The target, an RNA-binding protein from Ruminococcus sp. (possibly a single domain of it), had the sequence: MKTAVNVSKGLIVRATAGRESGRLFVITETENQYCMIADGKSRKLSSPKRKNPRHLQFTEKCVDLNNMTDRKLKKILSQYSEELT

The starting binder, a 122-residue nanobody numbered sequentially rather than by an antibody scheme, had the sequence: QVQLQESGGGLVQAGGSLRLSCAASGTISSIPYSGWYRQAPGKERELVASINGIGTTAYADSVKGRFTISRDNAKNTVYLQMNSLKPEDTAVYYCAVYASLRGETLEIYLYWGQGTQVTVSS

The two are predicted to dock like this:
Amino acid sequence: MKTAVNVSKGLIVRATAGRESGRLFVITETENQYCMIADGKSRKLSSPKRKNPRHLQFTEKCVDLNNMTDRKLKKILSQYSEELT
Amino acid sequence: QVQLQESGGGLVQAGGSLRLSCAASGTISSIPYSGWYRQAPGKERELVASINGIGTTAYADSVKGRFTISRDNAKNTVYLQMNSLKPEDTAVYYCAVYASLRGETLEIYLYWGQGTQVTVSS
């Protein structure tokens, strides 16, 4: 039996609907059956968006959120987005 | 916890079809996202297809039009129908399941299957 990896913090996800469709975010925490997501740009770490995880596309990539800043997060997601194309 | 049972791999001639299944069992509250990855010898593991809790799918360009991912929520099972198989589809295919467990707090865990070999002969 393999040990499961908790991905509730730091997982890179993609929005699937709305004006943010296709944009990348990280899950910063989970709250009351919702994921809180941030990208360091329109959704800063201090004011993340609440999202039902069933509406996201997940990736296998996690970001270490320790000492994370909005500027660093914005860079990381931008670089990852370029790698996906 | 969660256990994954993968099935449906094997040897098939080019142009043939296979259907992979990945059944998740255990103390599952929900599966907001799942998918299939593959890894050929000497290559990095790549996403093949994924599906979220509302049925939104994504596919690698190399398999679009040939592969279809689907899920059966009553059975906690995700499927990959692979049609028009090519030798370059030869790889070990891994199920990936993102699940929350029964409990008071939502936490999402990533579970990997053990892998199933798909071999497409020319």

The site had three parts. The nanobody's CDR3 loop ran along target residues Ala4 to Ser8 and reached Thr30 to Tyr34. CDR2 met the short helix formed by target Pro53, Arg54 and His55. CDR1, part of CDR3 and the framework covered the loop from target Leu56 to Glu60. All structures and effects described here were computed with a structure prediction model, and none was measured.

The first mutant, carrying Y98F and E107N in CDR3, was predicted to bind far less avidly than the parent sequence. Binder Tyr98 had packed against target Val7, Leu11 and Phe58 and hydrogen bonded to the Thr59 backbone, while binder Glu107 had bonded to target Asn6. Phenylalanine kept the ring but lacked the hydroxyl, and asparagine was shorter than glutamate and uncharged. Either loss could have mattered, but the mutant gave no reliable pose to inspect.

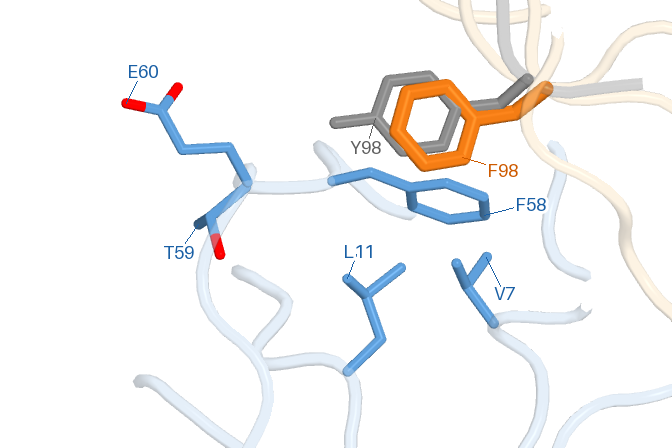
Y98F near target Val7, Leu11, Phe58, Thr59 and Glu60, with the old side chain gray, the new one orange and target residues blue. Throughout, dashed lines are the polar contacts of just the one model drawn; only those that persist from model to model count as bonds in the text.

N52Y with T56V, both in CDR2, yielded a binder expected to grip the target far less firmly. Binder Asn52 had hydrogen bonded to the backbone of target Arg54 and Leu56, and binder Thr56 had rested on target Thr16. The complex could no longer be modelled with confidence, perhaps because a bulky tyrosine could not reproduce asparagine's short polar reach.

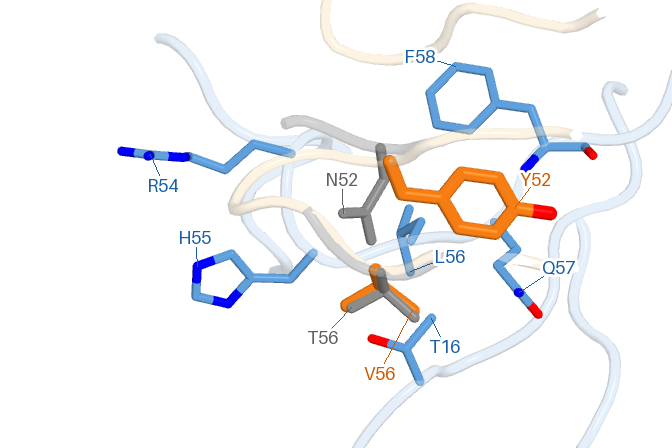
N52Y and T56V, laid onto the parent's pose, near target Thr16 and Arg54 to Phe58.

Relative to the parent sequence, P32L with Y98E seemed, in the prediction, to strongly disfavor complex formation. Binder Pro32, in CDR1, had packed on target Pro53 and Phe58, and leucine preserved its nonpolar character. Glutamate at 98, however, would have brought a charge to the hydrophobic patch of target Val7, Leu11 and Phe58. That was the likelier cause, although the placement of the mutant was uncertain.

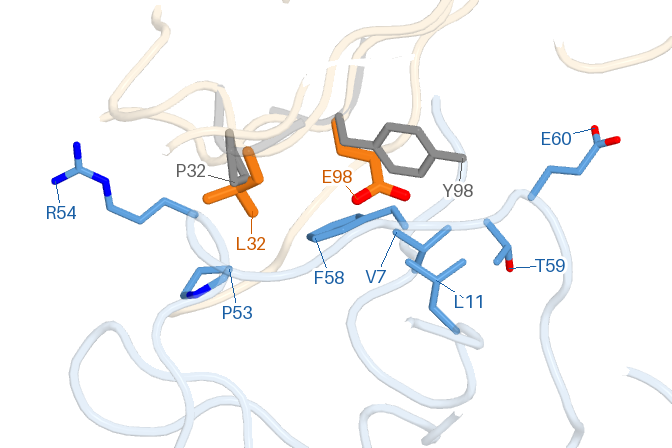
Y98E and P32L, laid onto the parent's pose, near target Val7, Leu11, Pro53, Arg54 and Phe58.

Put simply, G53Y with I54V made the modelled binder stick much less tightly. Binder Gly53 and Ile54 had both formed backbone hydrogen bonds with target Arg54, and the isoleucine had packed on Arg54 and His55. Glycine permits close approaches and backbone angles that tyrosine does not, so this CDR2 segment may have been distorted, while valine offered less packing surface.

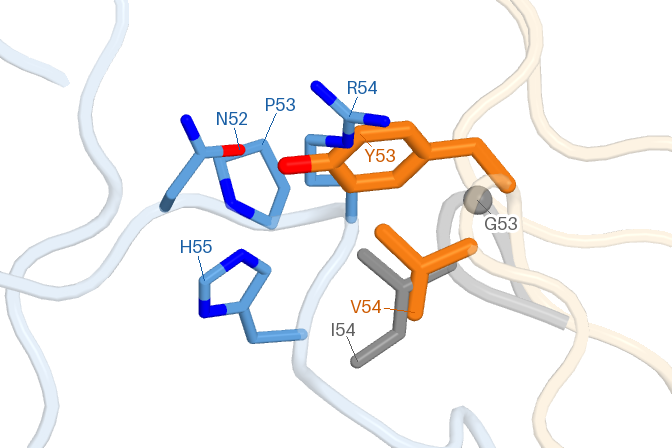
I54V and G53Y, laid onto the parent's pose, near target Asn52, Pro53, Arg54 and His55.

With T57F and Y111P, predicted engagement with the target faded sharply. Binder Thr57, in CDR2, had only grazed target Gln57, whereas binder Tyr111, in CDR3, had packed on target Ala4. No trustworthy pose emerged. Proline removed the aromatic ring and may also have bent the backbone next to binder Leu110, which paired with target Val5.

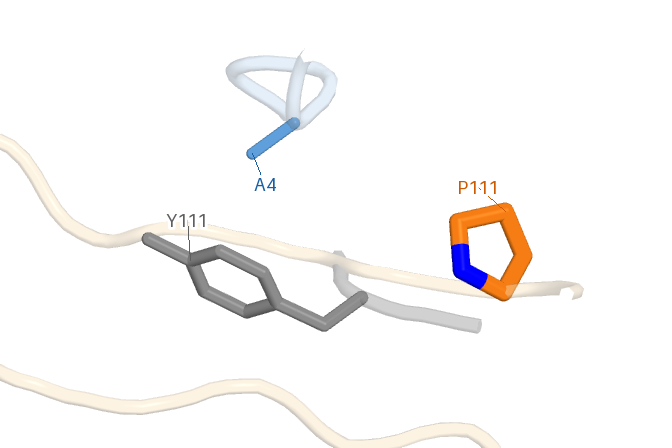
Y111P, laid onto the parent's pose, beside target Ala4.

The binder with P32G and Y98L was expected to bind far less avidly than the parent sequence. Glycine gave up the proline ring that had touched target Pro53 and Phe58, and probably loosened CDR1. Leucine at 98 was hydrophobic but could not hydrogen bond to target Thr59. Both flanks of target Phe58 changed together, so the blame could not be assigned.

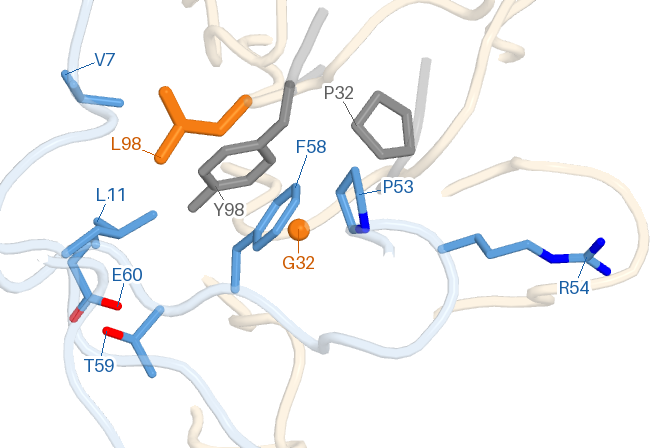
Y98L and P32G near target Val7, Leu11, Pro53, Arg54, Phe58 and Thr59.

L106I with I108V yielded a binder predicted to grip much less firmly. Binder Leu106 had packed on target Thr30, Gln33 and Tyr34. Binder Ile108 had lain against target Val7 and Phe58, its backbone bonding to Val7 and Ser8. Isoleucine moved the branch at 106 closer to the backbone, and valine shortened 108 by one carbon. The old contacts hardly explained so large an effect from such conservative mutations.

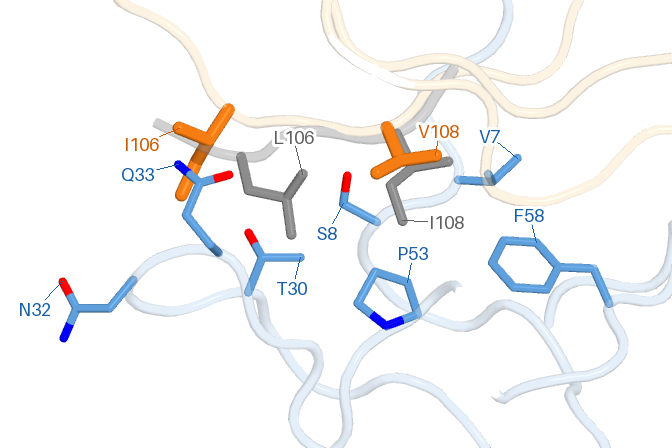
L106I and I108V, laid onto the parent's pose, near target Val7, Ser8, Thr30, Gln33 and Phe58.

Relative to the parent sequence, T56D with A58Y seemed to disfavor the modelled complex heavily. Binder Thr56 had packed on target Thr16, and binder Ala58 had just brushed target Gln57. Aspartate is costly to strip of water, and tyrosine added considerable bulk to CDR2. Without a dependable structure, neither explanation could be confirmed.

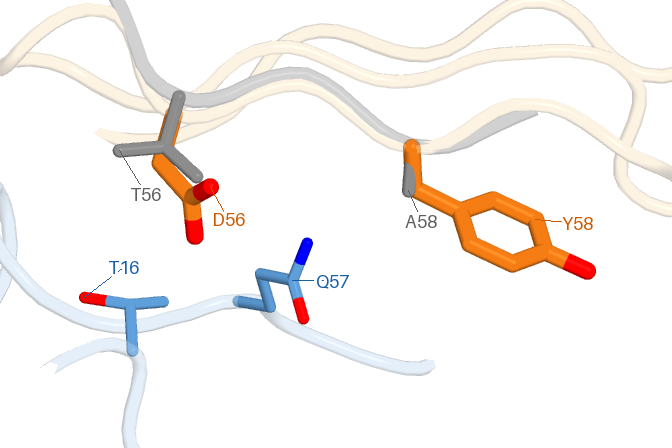
T56D and A58Y, laid onto the parent's pose, near target Thr16 and Gln57.

Put simply, Y33P with Y98S was predicted to make the binder stick far less tightly. Binder Tyr33 had packed along target Leu56, Gln57 and Phe58 and hydrogen bonded to the Phe58 backbone. Proline and serine removed both of the aromatic rings beside target Phe58, probably leaving the middle of the site poorly filled.

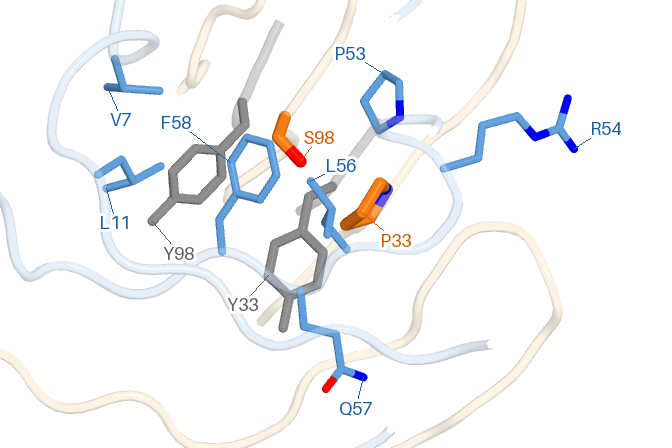
Y33P and Y98S near target Val7, Leu11, Pro53, Leu56, Gln57 and Phe58.

The N52S and Y109S mutant's computed engagement with the target fell steeply. Serine at 52 remained polar but may have been too short to reach the backbone of target Arg54 and Leu56. Serine at 109 gave up a ring that had covered target Ala4, Val5 and Asn6. The model found no convincing arrangement for the two proteins.

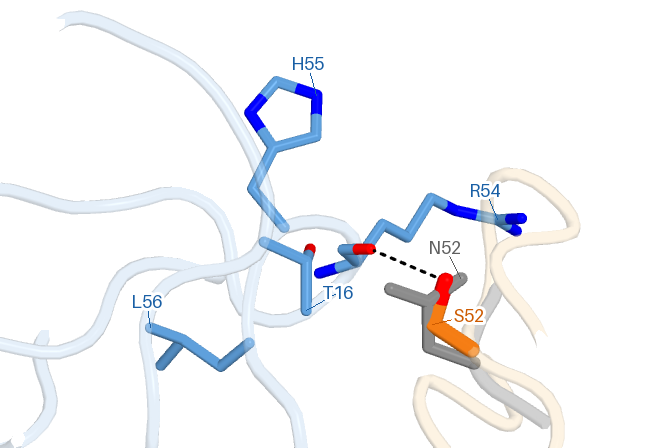
N52S near target Thr16, Arg54, His55 and Leu56.

The binder with Y33F and L110R was predicted to bind more avidly than the parent sequence. Binder Phe33 still packed on target Gln57 and Phe58, although it lost the Leu56 contact and tyrosine's hydrogen bond. Binder Leu110 had contributed only backbone pairing with target Val5. Arginine kept that pairing, packed on target Val7 and hydrogen bonded to the Glu60 backbone, as suits a long aliphatic stem with a polar tip. The new contacts pointed to Arg110 as the source of the gain, but neither mutation was tested alone. This mutant became the parent sequence.

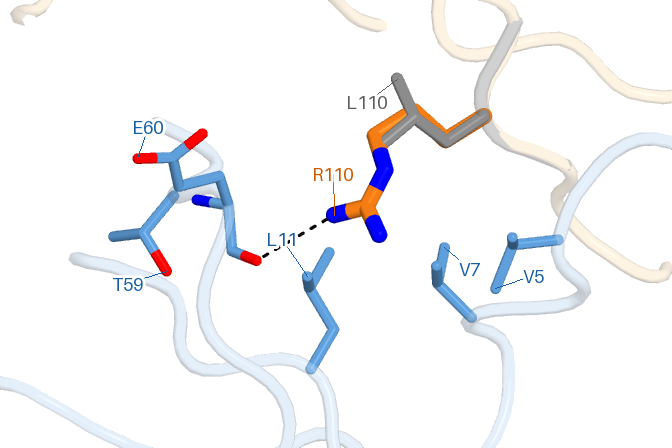
L110R near target Val5, Val7, Leu11, Thr59 and Glu60.

S50I with L106I yielded a binder expected to grip far less firmly than the new parent. Binder Ser50, in CDR2, had made only glancing contact with target Gln57, and isoleucine may have crowded it. Binder Leu106 had packed on target Thr30, Asn32, Gln33 and Tyr34. L106I had now appeared in two sharply weakened models, which cast suspicion on its branching without isolating it.

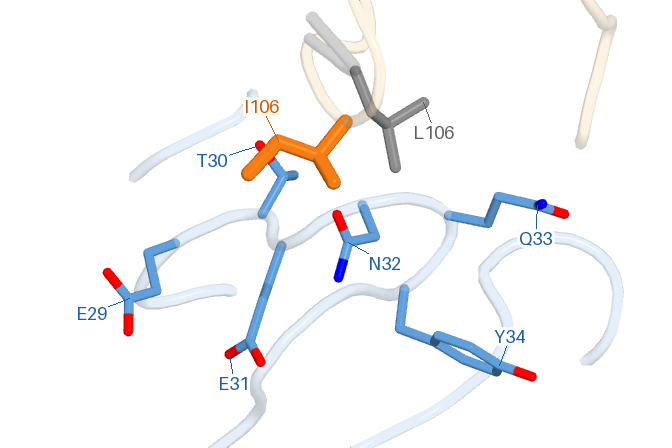
L106I, laid onto the parent's pose, near target Glu29 to Tyr34.

Relative to the parent sequence, I108H with R110I seemed to strongly disfavor complex formation in the model. Binder Ile108 had packed among target Val7, Pro53 and Phe58, a nonpolar setting probably ill suited to histidine. Isoleucine at 110 had no polar tip with which to replace arginine's bond to the backbone of target Glu60.

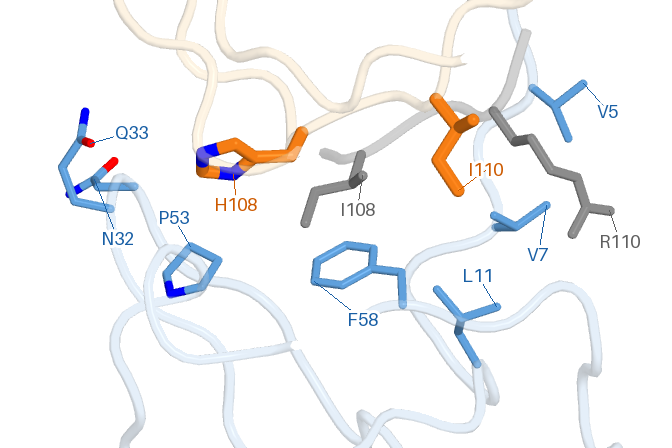
I108H and R110I near target Val5, Val7, Leu11, Pro53 and Phe58.

Put simply, I108V with R110K made the binder stick much less tightly in the prediction. Valine may have underfilled the space by target Val7 and Phe58. Lysine kept the positive charge but lacked arginine's reach toward target Glu60. Since the starting binder had docked with leucine at 110, and I108V had accompanied a large drop before, the valine was the stronger suspect.

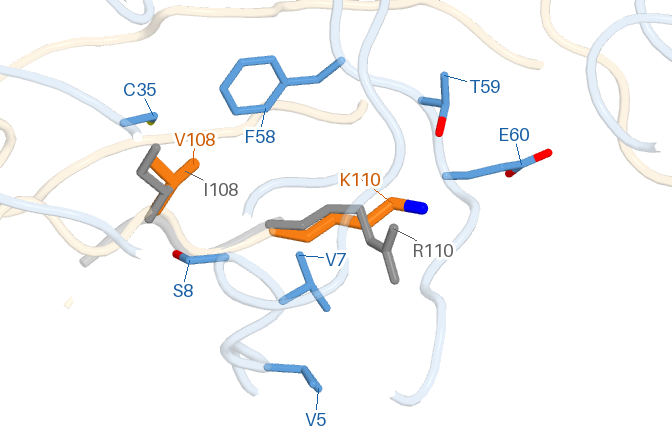
I108V and R110K near target Val5, Val7, Ser8, Phe58 and Glu60.

With G53Y and Y109L, expected engagement with the target faded markedly, and no credible pose remained. Tyrosine again replaced the glycine whose backbone had bonded to target Arg54. Leucine at 109 offered less flat surface than tyrosine to target Ala4, Val5 and Asn6. Either mutation might have sufficed.

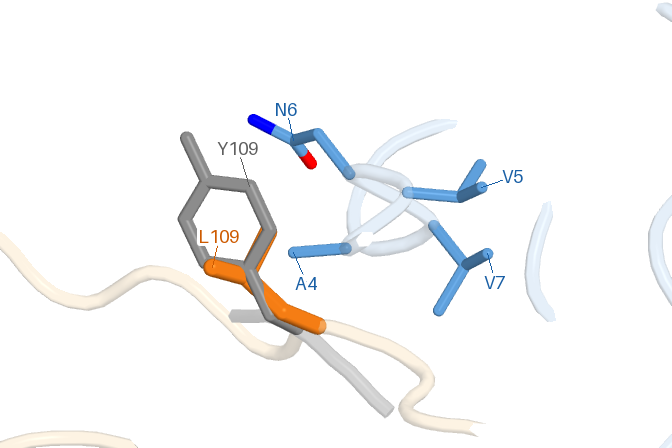
Y109L near target Ala4, Val5, Asn6 and Val7.

The binder with A58H and L106R was predicted to bind about as avidly as the parent sequence, which was retained. Binder His58 skimmed target Gln57, as alanine had. Binder Arg106 lost leucine's packing and its backbone bond to target Thr30, and merely grazed target Ser8, Thr30 and Glu31. Its neighbors adjusted: binder Glu107 gained a hydrogen bond to target Ser8, Ile108 exchanged its Ser8 bond for packing on Thr30, and Tyr109 lost contact with Val5. Leucine's contacts thus appeared replaceable, so lost packing at 106 was unlikely to explain the L106I mutants.

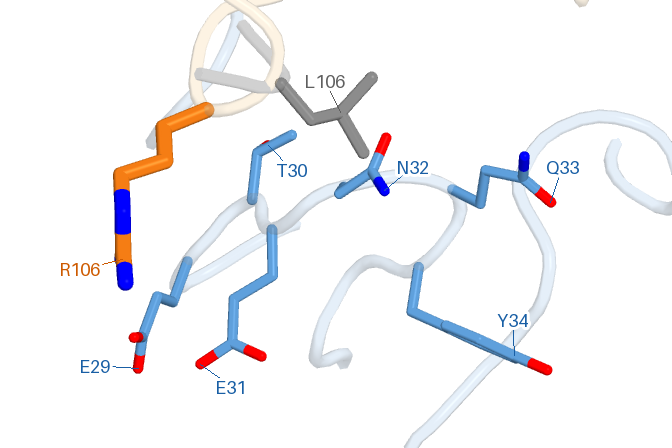
L106R near target Glu29 to Tyr34.

P32G with N52D yielded a binder predicted to grip far less firmly. Glycine removed binder Pro32's packing on target Pro53, Arg54 and Phe58. Aspartate matched asparagine in size but could not donate a side-chain hydrogen bond, and its charge may have been repelled by backbone carbonyls at target Arg54 and Leu56.

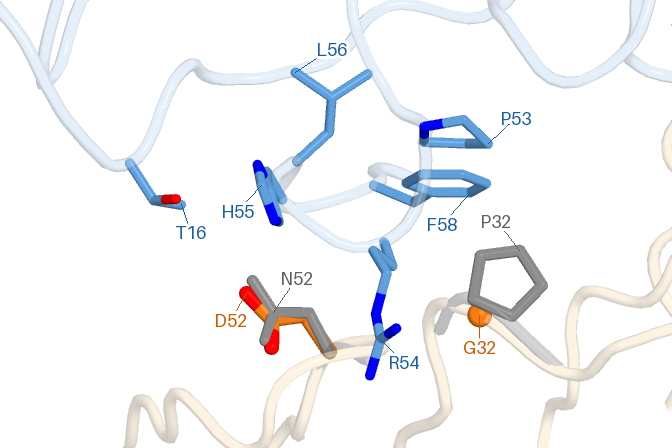
N52D and P32G, laid onto the parent's pose, near target Thr16, Pro53, Arg54, Leu56 and Phe58.

Relative to the parent sequence, S29Y with P32L seemed to favor complex formation in the prediction. Binder Ser29 had made no steady contact, and Tyr29 only brushed target Gln33. Binder Leu32 kept proline's packing on target Pro53 and Phe58 but not on Arg54. In CDR3, Gly103 gained a backbone bond to target Gln33, while Leu106 paired with the Asn32 backbone and packed on Pro53. In CDR2, Asn52 lost its packing on target Arg54 and its bond to Leu56, and Thr56 left target Thr16. The gain may have come from this resettling of the loops, and could not be credited to either mutation alone. The tolerance of Leu32 also implicated Y98E in the earlier P32L mutant. Both mutations were kept.

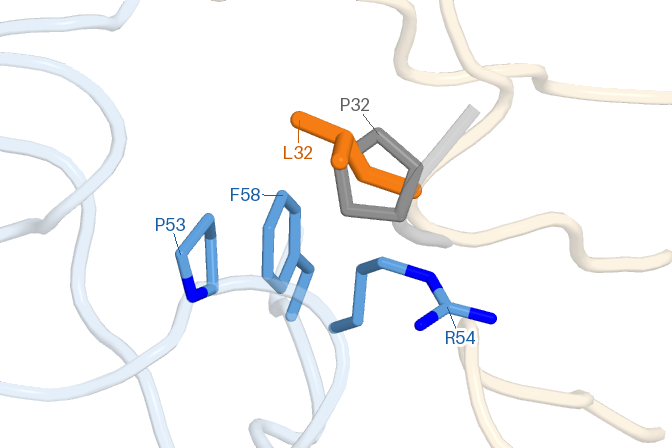
P32L near target Pro53, Arg54 and Phe58.

This mutant was the best overall. With S29Y, P32L, Y33F and L110R, it had a confidently modelled interface and was predicted to bind far better than the starting nanobody.

Its sequence was: QVQLQESGGGLVQAGGSLRLSCAASGTIYSILFSGWYRQAPGKERELVASINGIGTTAYADSVKGRFTISRDNAKNTVYLQMNSLKPEDTAVYYCAVYASLRGETLEIYRYWGQGTQVTVSS

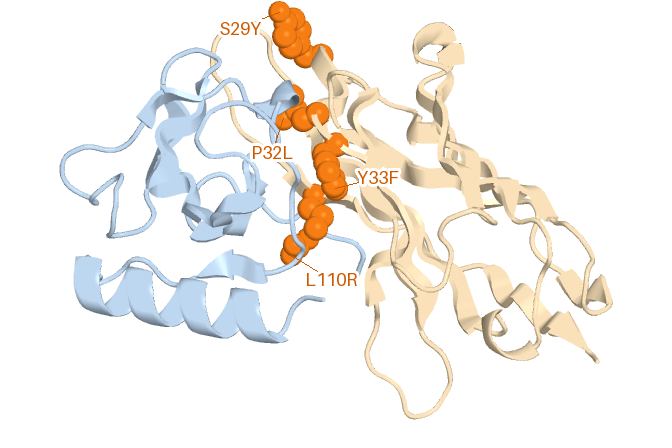
The final complex, with the target pale blue, the binder pale orange and side chains that differ from the start as orange spheres.

The predictions favored a binder that surrounded target Val7, Leu11 and Phe58 with nonpolar side chains: leucine or proline at binder position 32, an aromatic ring at 33, tyrosine at 98 with its hydroxyl toward target Thr59, and isoleucine at 108. They favored CDR3 backbone pairing with target Val5 and Val7, supported by Glu107 against target Asn6, tyrosines at 109 and 111 over target Ala4, and arginine at 110 reaching the Glu60 backbone. Framework Arg45 formed a salt bridge with the same glutamate, but was never varied. At target Arg54, the favored binder segment was Asn52, Gly53 and Ile54, which supplied close hydrogen bonds to the backbone. Binder positions 58 and 106 tolerated some change.

The predictions argued against replacing Asn52, Tyr98 or Ile108, even conservatively, and against bulk at 53, glycine at 32, proline at 33 or 111, and smaller side chains at 109. Because every mutant carried two mutations, each of these preferences remained an inference.